# Shaping a nanobody against the ParE toxin

The target, ParE toxin of an Actinomycetes parDE toxin-antitoxin system: MYTVGISKQVDEQIAALPAEALATFHEAIVFLQVAPWNGNPFVGERPDAPMRTQTFGDGGRGMVTYLIIEYRRLVEIIQVTWYG

The starting nanobody: QVQLQESGGGLVQAGGSLRLSCAASGNFDRILLMGWYRQAPGKEREFVAGIRSSGTTEYADSVKGRFTISRDNAKNTVYLQMNSLKPEDTAVYYCAVLVTRRGRIPPLHFYWGQGTQVTVSS

The two are predicted to dock like this:
């Protein structure tokens, strides 16, 4: 499994999520721990790029942008966005 | 490890009140999100109330005006004051917490409480 951590300022982005998104954000964390390569490549990147996105929340209103650091088995969340 | 201690559940007559608490303790740096969910028999777990780091509160429509969430940051404890209870509020209530730990790329950890039974008789 991968360790999932956050970049600076992402803690504030997570804390600004609606509290009702907590359970679905947890599901996104589990996805990143288990299968981070199954996320979508970040816009403009190659299909095998380590920068990826994953949606969460009802209607896909949440998005996690993350970097896979494969040699460390680490996923760094670099942005959390709520479209709401 | 992080431990969640839930308390305050029980049996109460319709129209009554209960106050739930959930105290987080253990090895963590910050609590990012806290909230309460509930699960009635045969139903899915549903959101009840939550509080953001800013102090902003949110409630499910079914509990607005009757329930109040608050927290004591010094004790890492969230409270749910439940007034004007109805039989429809009968459920197991679960605290949920998302925390970070210290590190260069701080890891995230999520915890559910063990659940506390709330039963509202008519």

The site combines a largely helical stretch of the target, K8 to I29, with a strand edge, T3 to I6, and nearby R72 and L74. Numbering is sequential along each chain, not an antibody scheme. All structures and outcomes here are computed, with none measured by experiment. Each variant builds on the current lead, initially the starting nanobody.

## L32Y, G35A and A96W

What happens when two CDR1 residues and one in CDR3 grow? Predicted affinity is far lower. Binder L32 originally touches target D11 and I14, while G35 and A96 lie by target L22. The variant has no reliable pose; crowding is plausible, but no single replacement can be blamed.

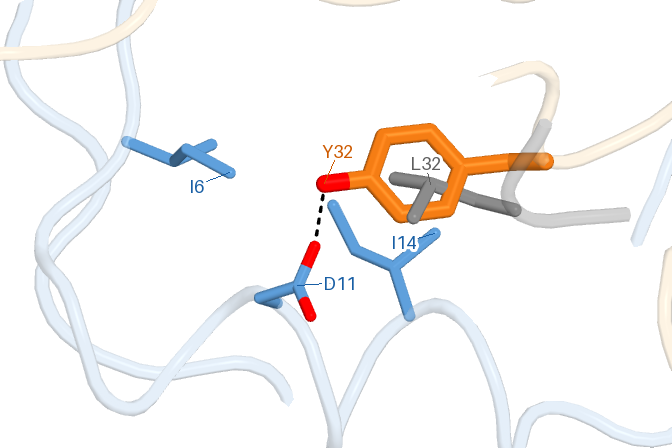
L32Y beside target I6, D11 and I14, with the old side chain gray, the new orange and target residues blue. Dashes in these pictures mark polar contacts in a single prediction; the text goes by what most predictions agree on, which may be fewer bonds.

## R30E, L32Y and R52M

How does the same tyrosine fare when arginines leave CDR1 and CDR2? The modelled interaction gets much weaker. Binder R30 normally pairs with target D11, and R52 hydrogen-bonds to the target backbone at A16 and L17. Neither replacement preserves that chemistry, though no dependable structure shows which matters.

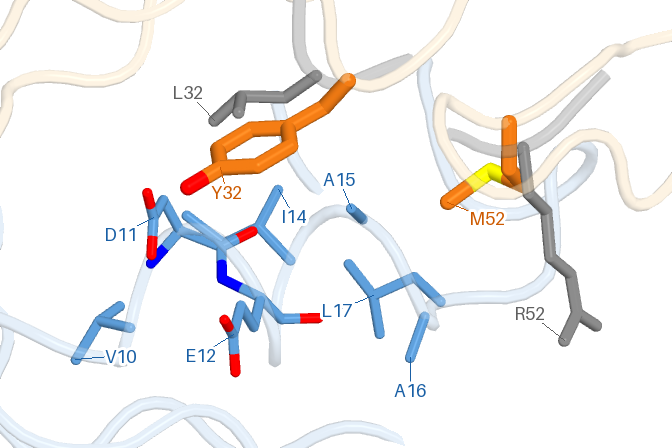
R52M and L32Y overlaid on the earlier pose, near target D11, I14, A16 and L17.

## E58G

Does this CDR2 position need a side chain? Without one, predicted affinity drops. Glutamate rests against target P18 and A19 and hydrogen-bonds to the A19 backbone, whereas glycine only grazes A19.

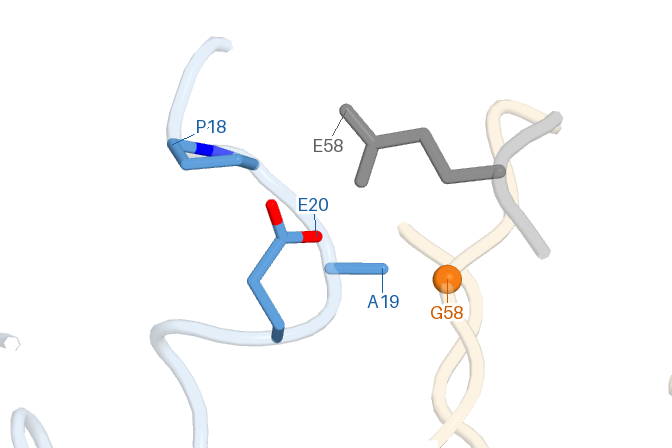
E58G beside target P18, A19 and E20.

## L33I, L98D and P106I

What about two isoleucines and an aspartate across CDR1 and CDR3? Predicted affinity falls sharply. In the current lead, L33 meets target A15, L17 and L22, L98 meets L22 and F25, and P106 meets I6. Burying a charge at 98 may be costly, but the pose is uncertain and the replacements are confounded.

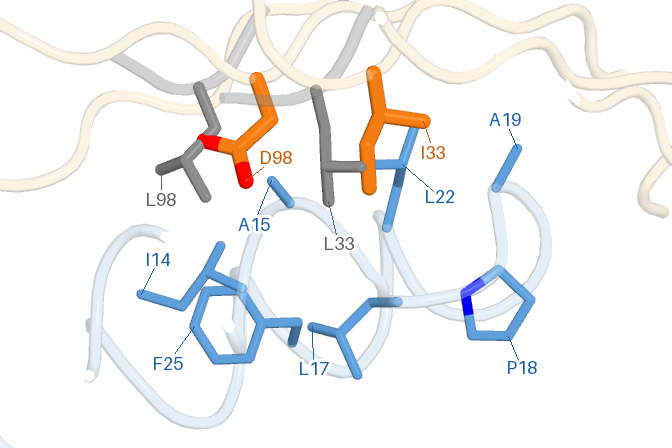
L33I and L98D near target L17, L22 and F25.

## P106R

Does arginine suit this CDR3 position? Here the modelled interaction gets weaker. Arginine keeps the backbone hydrogen bond with target I6 and adds a salt bridge to D11. However, binder positions 105 and 106 both stop packing against I6, which may outweigh the gain.

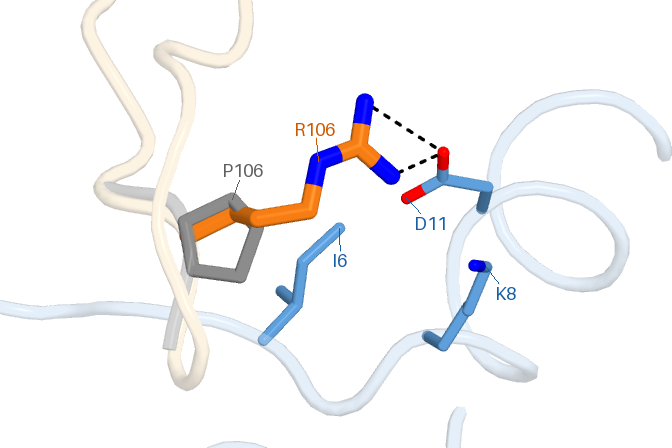
P106R beside target I6, K8 and D11.

## L32Y

What does the CDR1 tyrosine do alone? It lowers predicted affinity. Tyrosine retains leucine's contacts with target D11 and I14, reaches A15 and hydrogen-bonds to D11, so the contacts do not explain the decline.

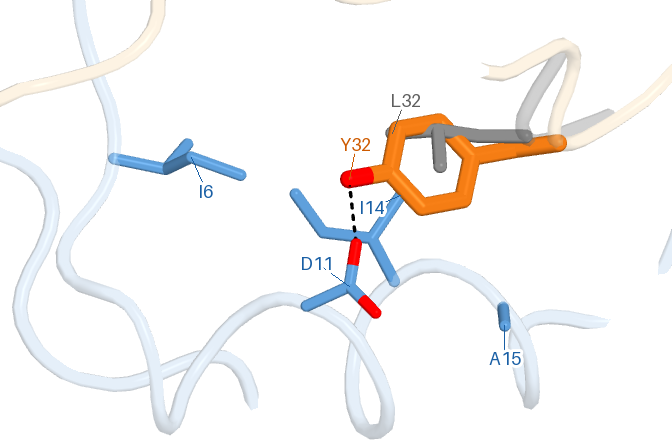
L32Y beside target I6, D11, I14 and A15.

## R52W, E58N and I105N

How do a tryptophan and two asparagines fare across CDR2 and CDR3? The modelled interaction is far weaker. Binder R52 and E58 ordinarily hold the target backbone between A16 and A19, and I105 touches target G5, I6 and E76. With no trustworthy new pose, the cause stays open.

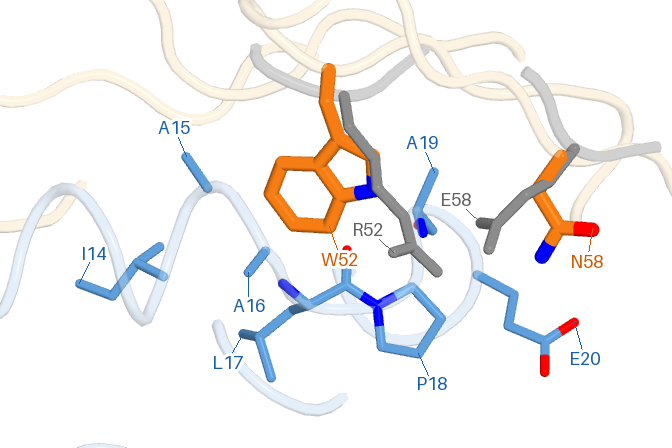
R52W and E58N overlaid on the earlier pose, along target I14 to E20.

## R52F

Can an aromatic ring stand in for this CDR2 arginine? Predicted affinity plunges, and the nanobody cannot be placed reliably. Phenylalanine cannot donate arginine's hydrogen bonds to target A16 and L17, a likely reason.

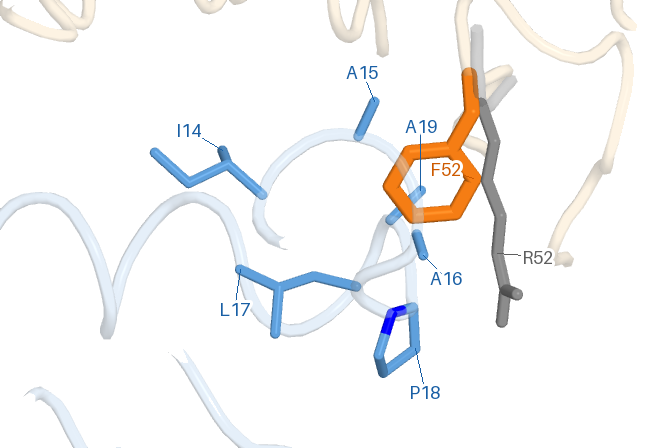
R52F overlaid on the earlier pose, along target I14 to A19.

## E58D, T100V and P106R

What if the CDR3 arginine comes with a nearby valine and a shorter CDR2 acid? Predicted affinity is higher, and this variant becomes the current lead. Binder D58 keeps glutamate's contacts with target P18 and A19, despite nearby E20. V100 packs against target I6, which threonine only brushed. R106 now touches target I6 and K8, bonds to the S7 backbone and pairs with D11. Since P106R alone loses ground, its effect may depend on its companions.

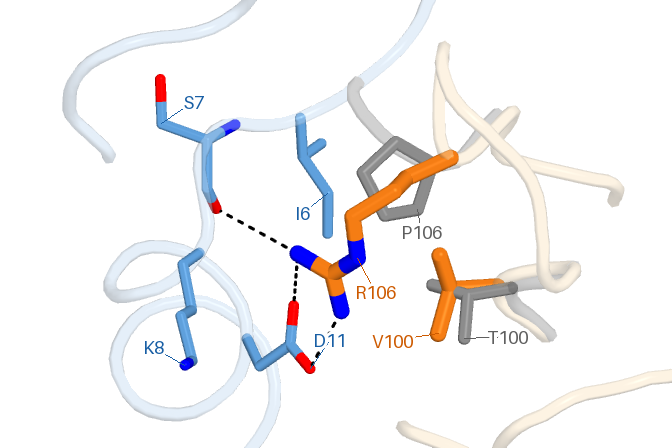
P106R and T100V beside target I6, S7, K8 and D11.

## L33I

Does branching matter at this CDR1 position? The modelled interaction weakens. Isoleucine keeps target L22 and gains A19 but gives up A15 and L17, suggesting that shape counts alongside hydrophobicity.

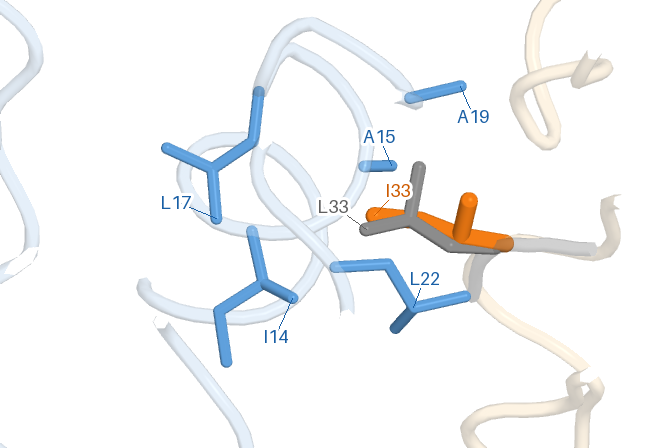
L33I near target A15, L17, A19 and L22.

## L98A

What follows from trimming this CDR3 leucine? The modelled interaction gets stronger, and the replacement is kept. Leucine lies against target L22 and F25, while alanine hardly reaches L22. Binder F110 gains target F25 and I29, and W112 gains A23, so the freed space may let neighbors settle closer.

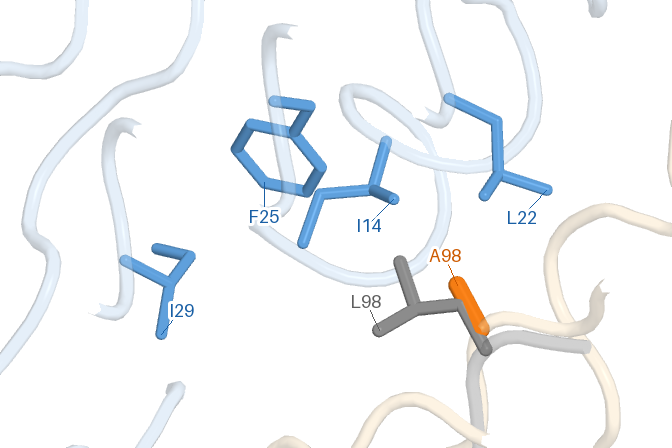
L98A beside target I14, L22, F25 and I29.

## L32Q

Would a polar amide suit CDR1? Predicted affinity is much lower. Glutamine keeps target I14 and bonds to the A15 backbone but no longer packs against D11. Binder L108 also loses target I6 and I14, hinting at a wider disturbance.

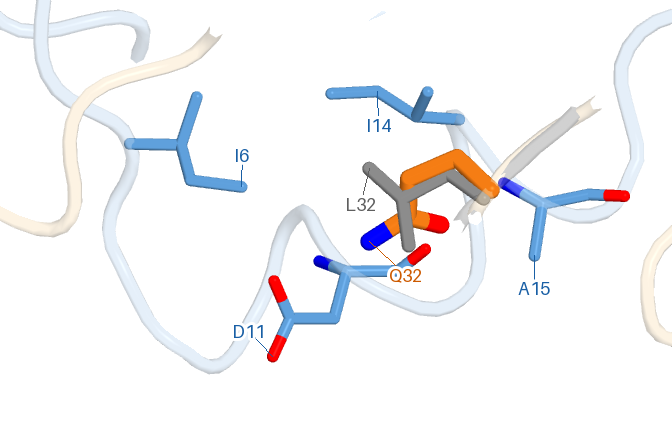
L32Q beside target I6, D11, I14 and A15.

## P107E

What happens when this CDR3 proline becomes glutamate? Predicted affinity rises, and the current lead takes on E107. Proline skims target V4 and G5, whereas glutamate rests against T3. Binder L32 gains target A15, although I105 loses T3 and L74. No salt bridge appears at 107, so fit may matter more than charge.

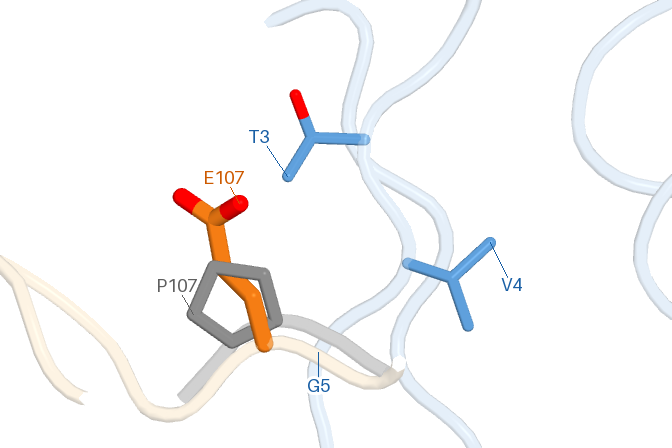
P107E beside target T3, V4 and G5.

## A96M, V100A and I105R

How do these CDR3 replacements act together? They weaken the modelled interaction. M96 extends alanine's contact with target L22 to A23 and H26, R105 gains L74, and position 100 stays loosely engaged. Binder R106 loses packing with target I6, and W112 with A23, which may offset the gains.

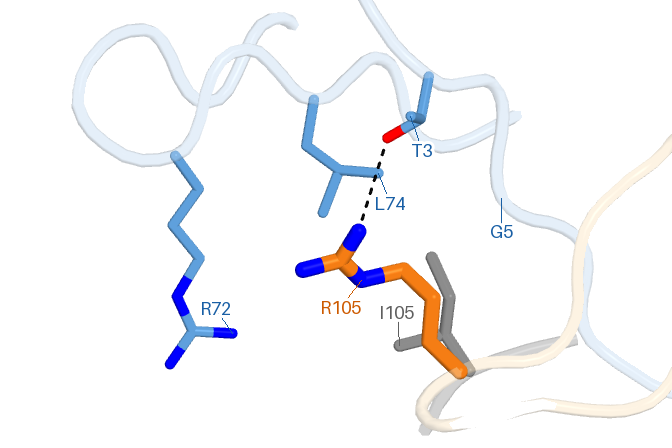
I105R beside target T3, G5, R72 and L74.

## G50S

How does a small side chain fare at this CDR2 glycine? Predicted affinity drops steeply, leaving no credible pose. Glycine just brushes target A19, so serine may lack room or alter the local backbone.

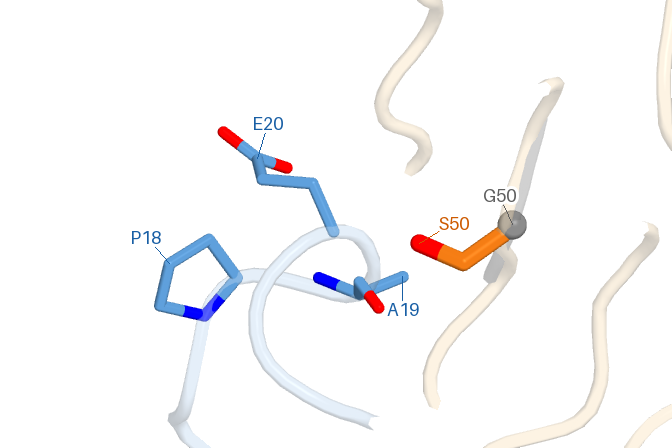
G50S overlaid on the earlier pose, beside target P18, A19 and E20.

## R106Q

Can a neutral amide do this CDR3 arginine's job? The modelled interaction gets weaker. The backbone bond with target I6 survives, but this position loses its I6 packing and D11 salt bridge. Binder R30 switches from target E12 to D11, apparently without compensating.

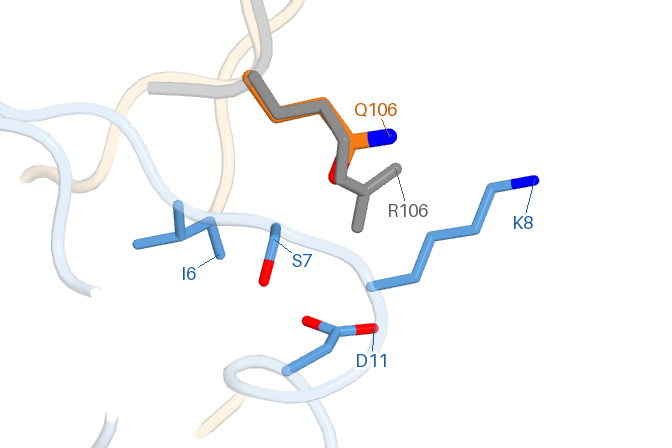
R106Q beside target I6, S7, K8 and D11.

## V100L

What does a larger hydrophobic residue do here in CDR3? Predicted affinity is far lower. Valine by now only skims target I6 and D11, and leucine yields no reliable placement. The contacts give no clear reason.

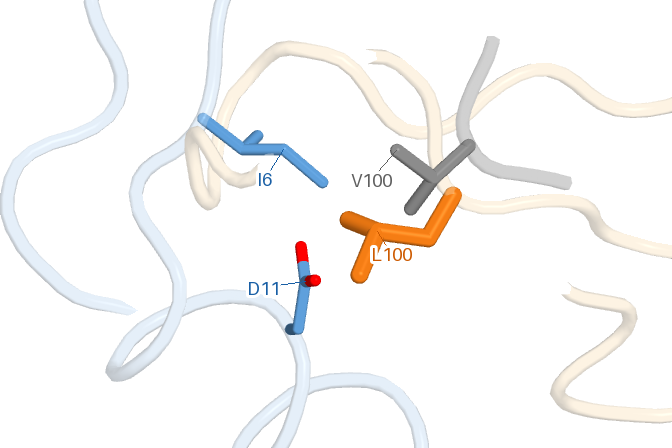
V100L overlaid on the earlier pose, beside target I6 and D11.

## D58P

How does proline compare with the CDR2 aspartate? Predicted affinity declines. Proline removes the like charge near target E20, but also the packing against P18 and A19 and the A19 backbone hydrogen bond, much as glycine does.

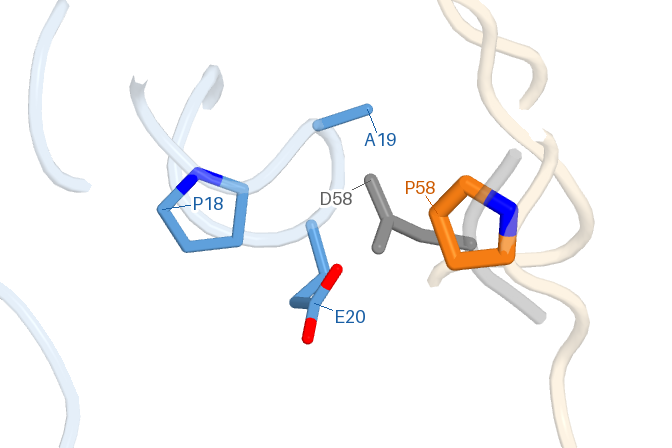
D58P beside target P18, A19 and E20.

## The resulting design

The best design overall carries E58D, L98A, T100V, P106R and P107E, with a confidently modelled interface and far higher predicted affinity than the start.

Its sequence: QVQLQESGGGLVQAGGSLRLSCAASGNFDRILLMGWYRQAPGKEREFVAGIRSSGTTDYADSVKGRFTISRDNAKNTVYLQMNSLKPEDTAVYYCAVAVVRRGRIRELHFYWGQGTQVTVSS

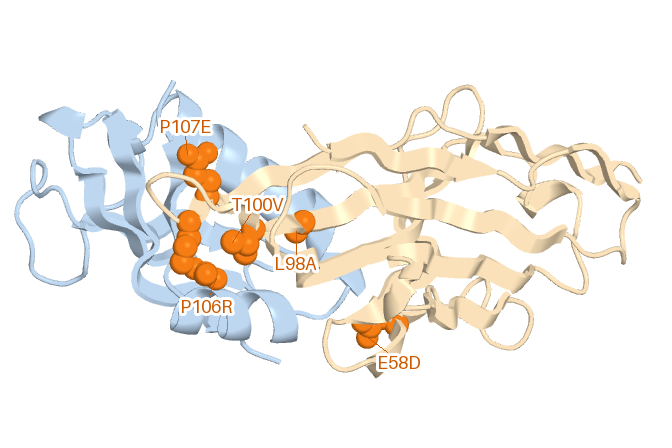
The final complex, with the target pale blue, the binder pale orange and side chains that differ from the start as orange spheres.

## What this target wants from a binder

The predictions favor a CDR3 that pairs with the target's strand edge, binder 106 bonding to the backbone of I6 and 108 to that of V4. Alongside D58 and V100, arginine suits 106, reaching both target I6 and D11, and glutamate suits 107.

On the helical face, they favor leucines at binder 32 and 33, with L108 and F110 covering target I14, L22, F25 and I29, and a small alanine at 98. Binder framework residues Y37, F47 and W112 extend this surface, though they, like L108 and F110, go untested.

Around target A16 to A19, they favor side chains that hydrogen-bond to the backbone, namely binder R52 and an acid at 58, with glycine kept at 50.

They disfavor an aromatic at binder 52, glycine or proline at 58, tyrosine or glutamine at 32, isoleucine at 33, serine at 50 and leucine at 100. An added contact does not by itself raise predicted affinity, so check what its neighbors lose.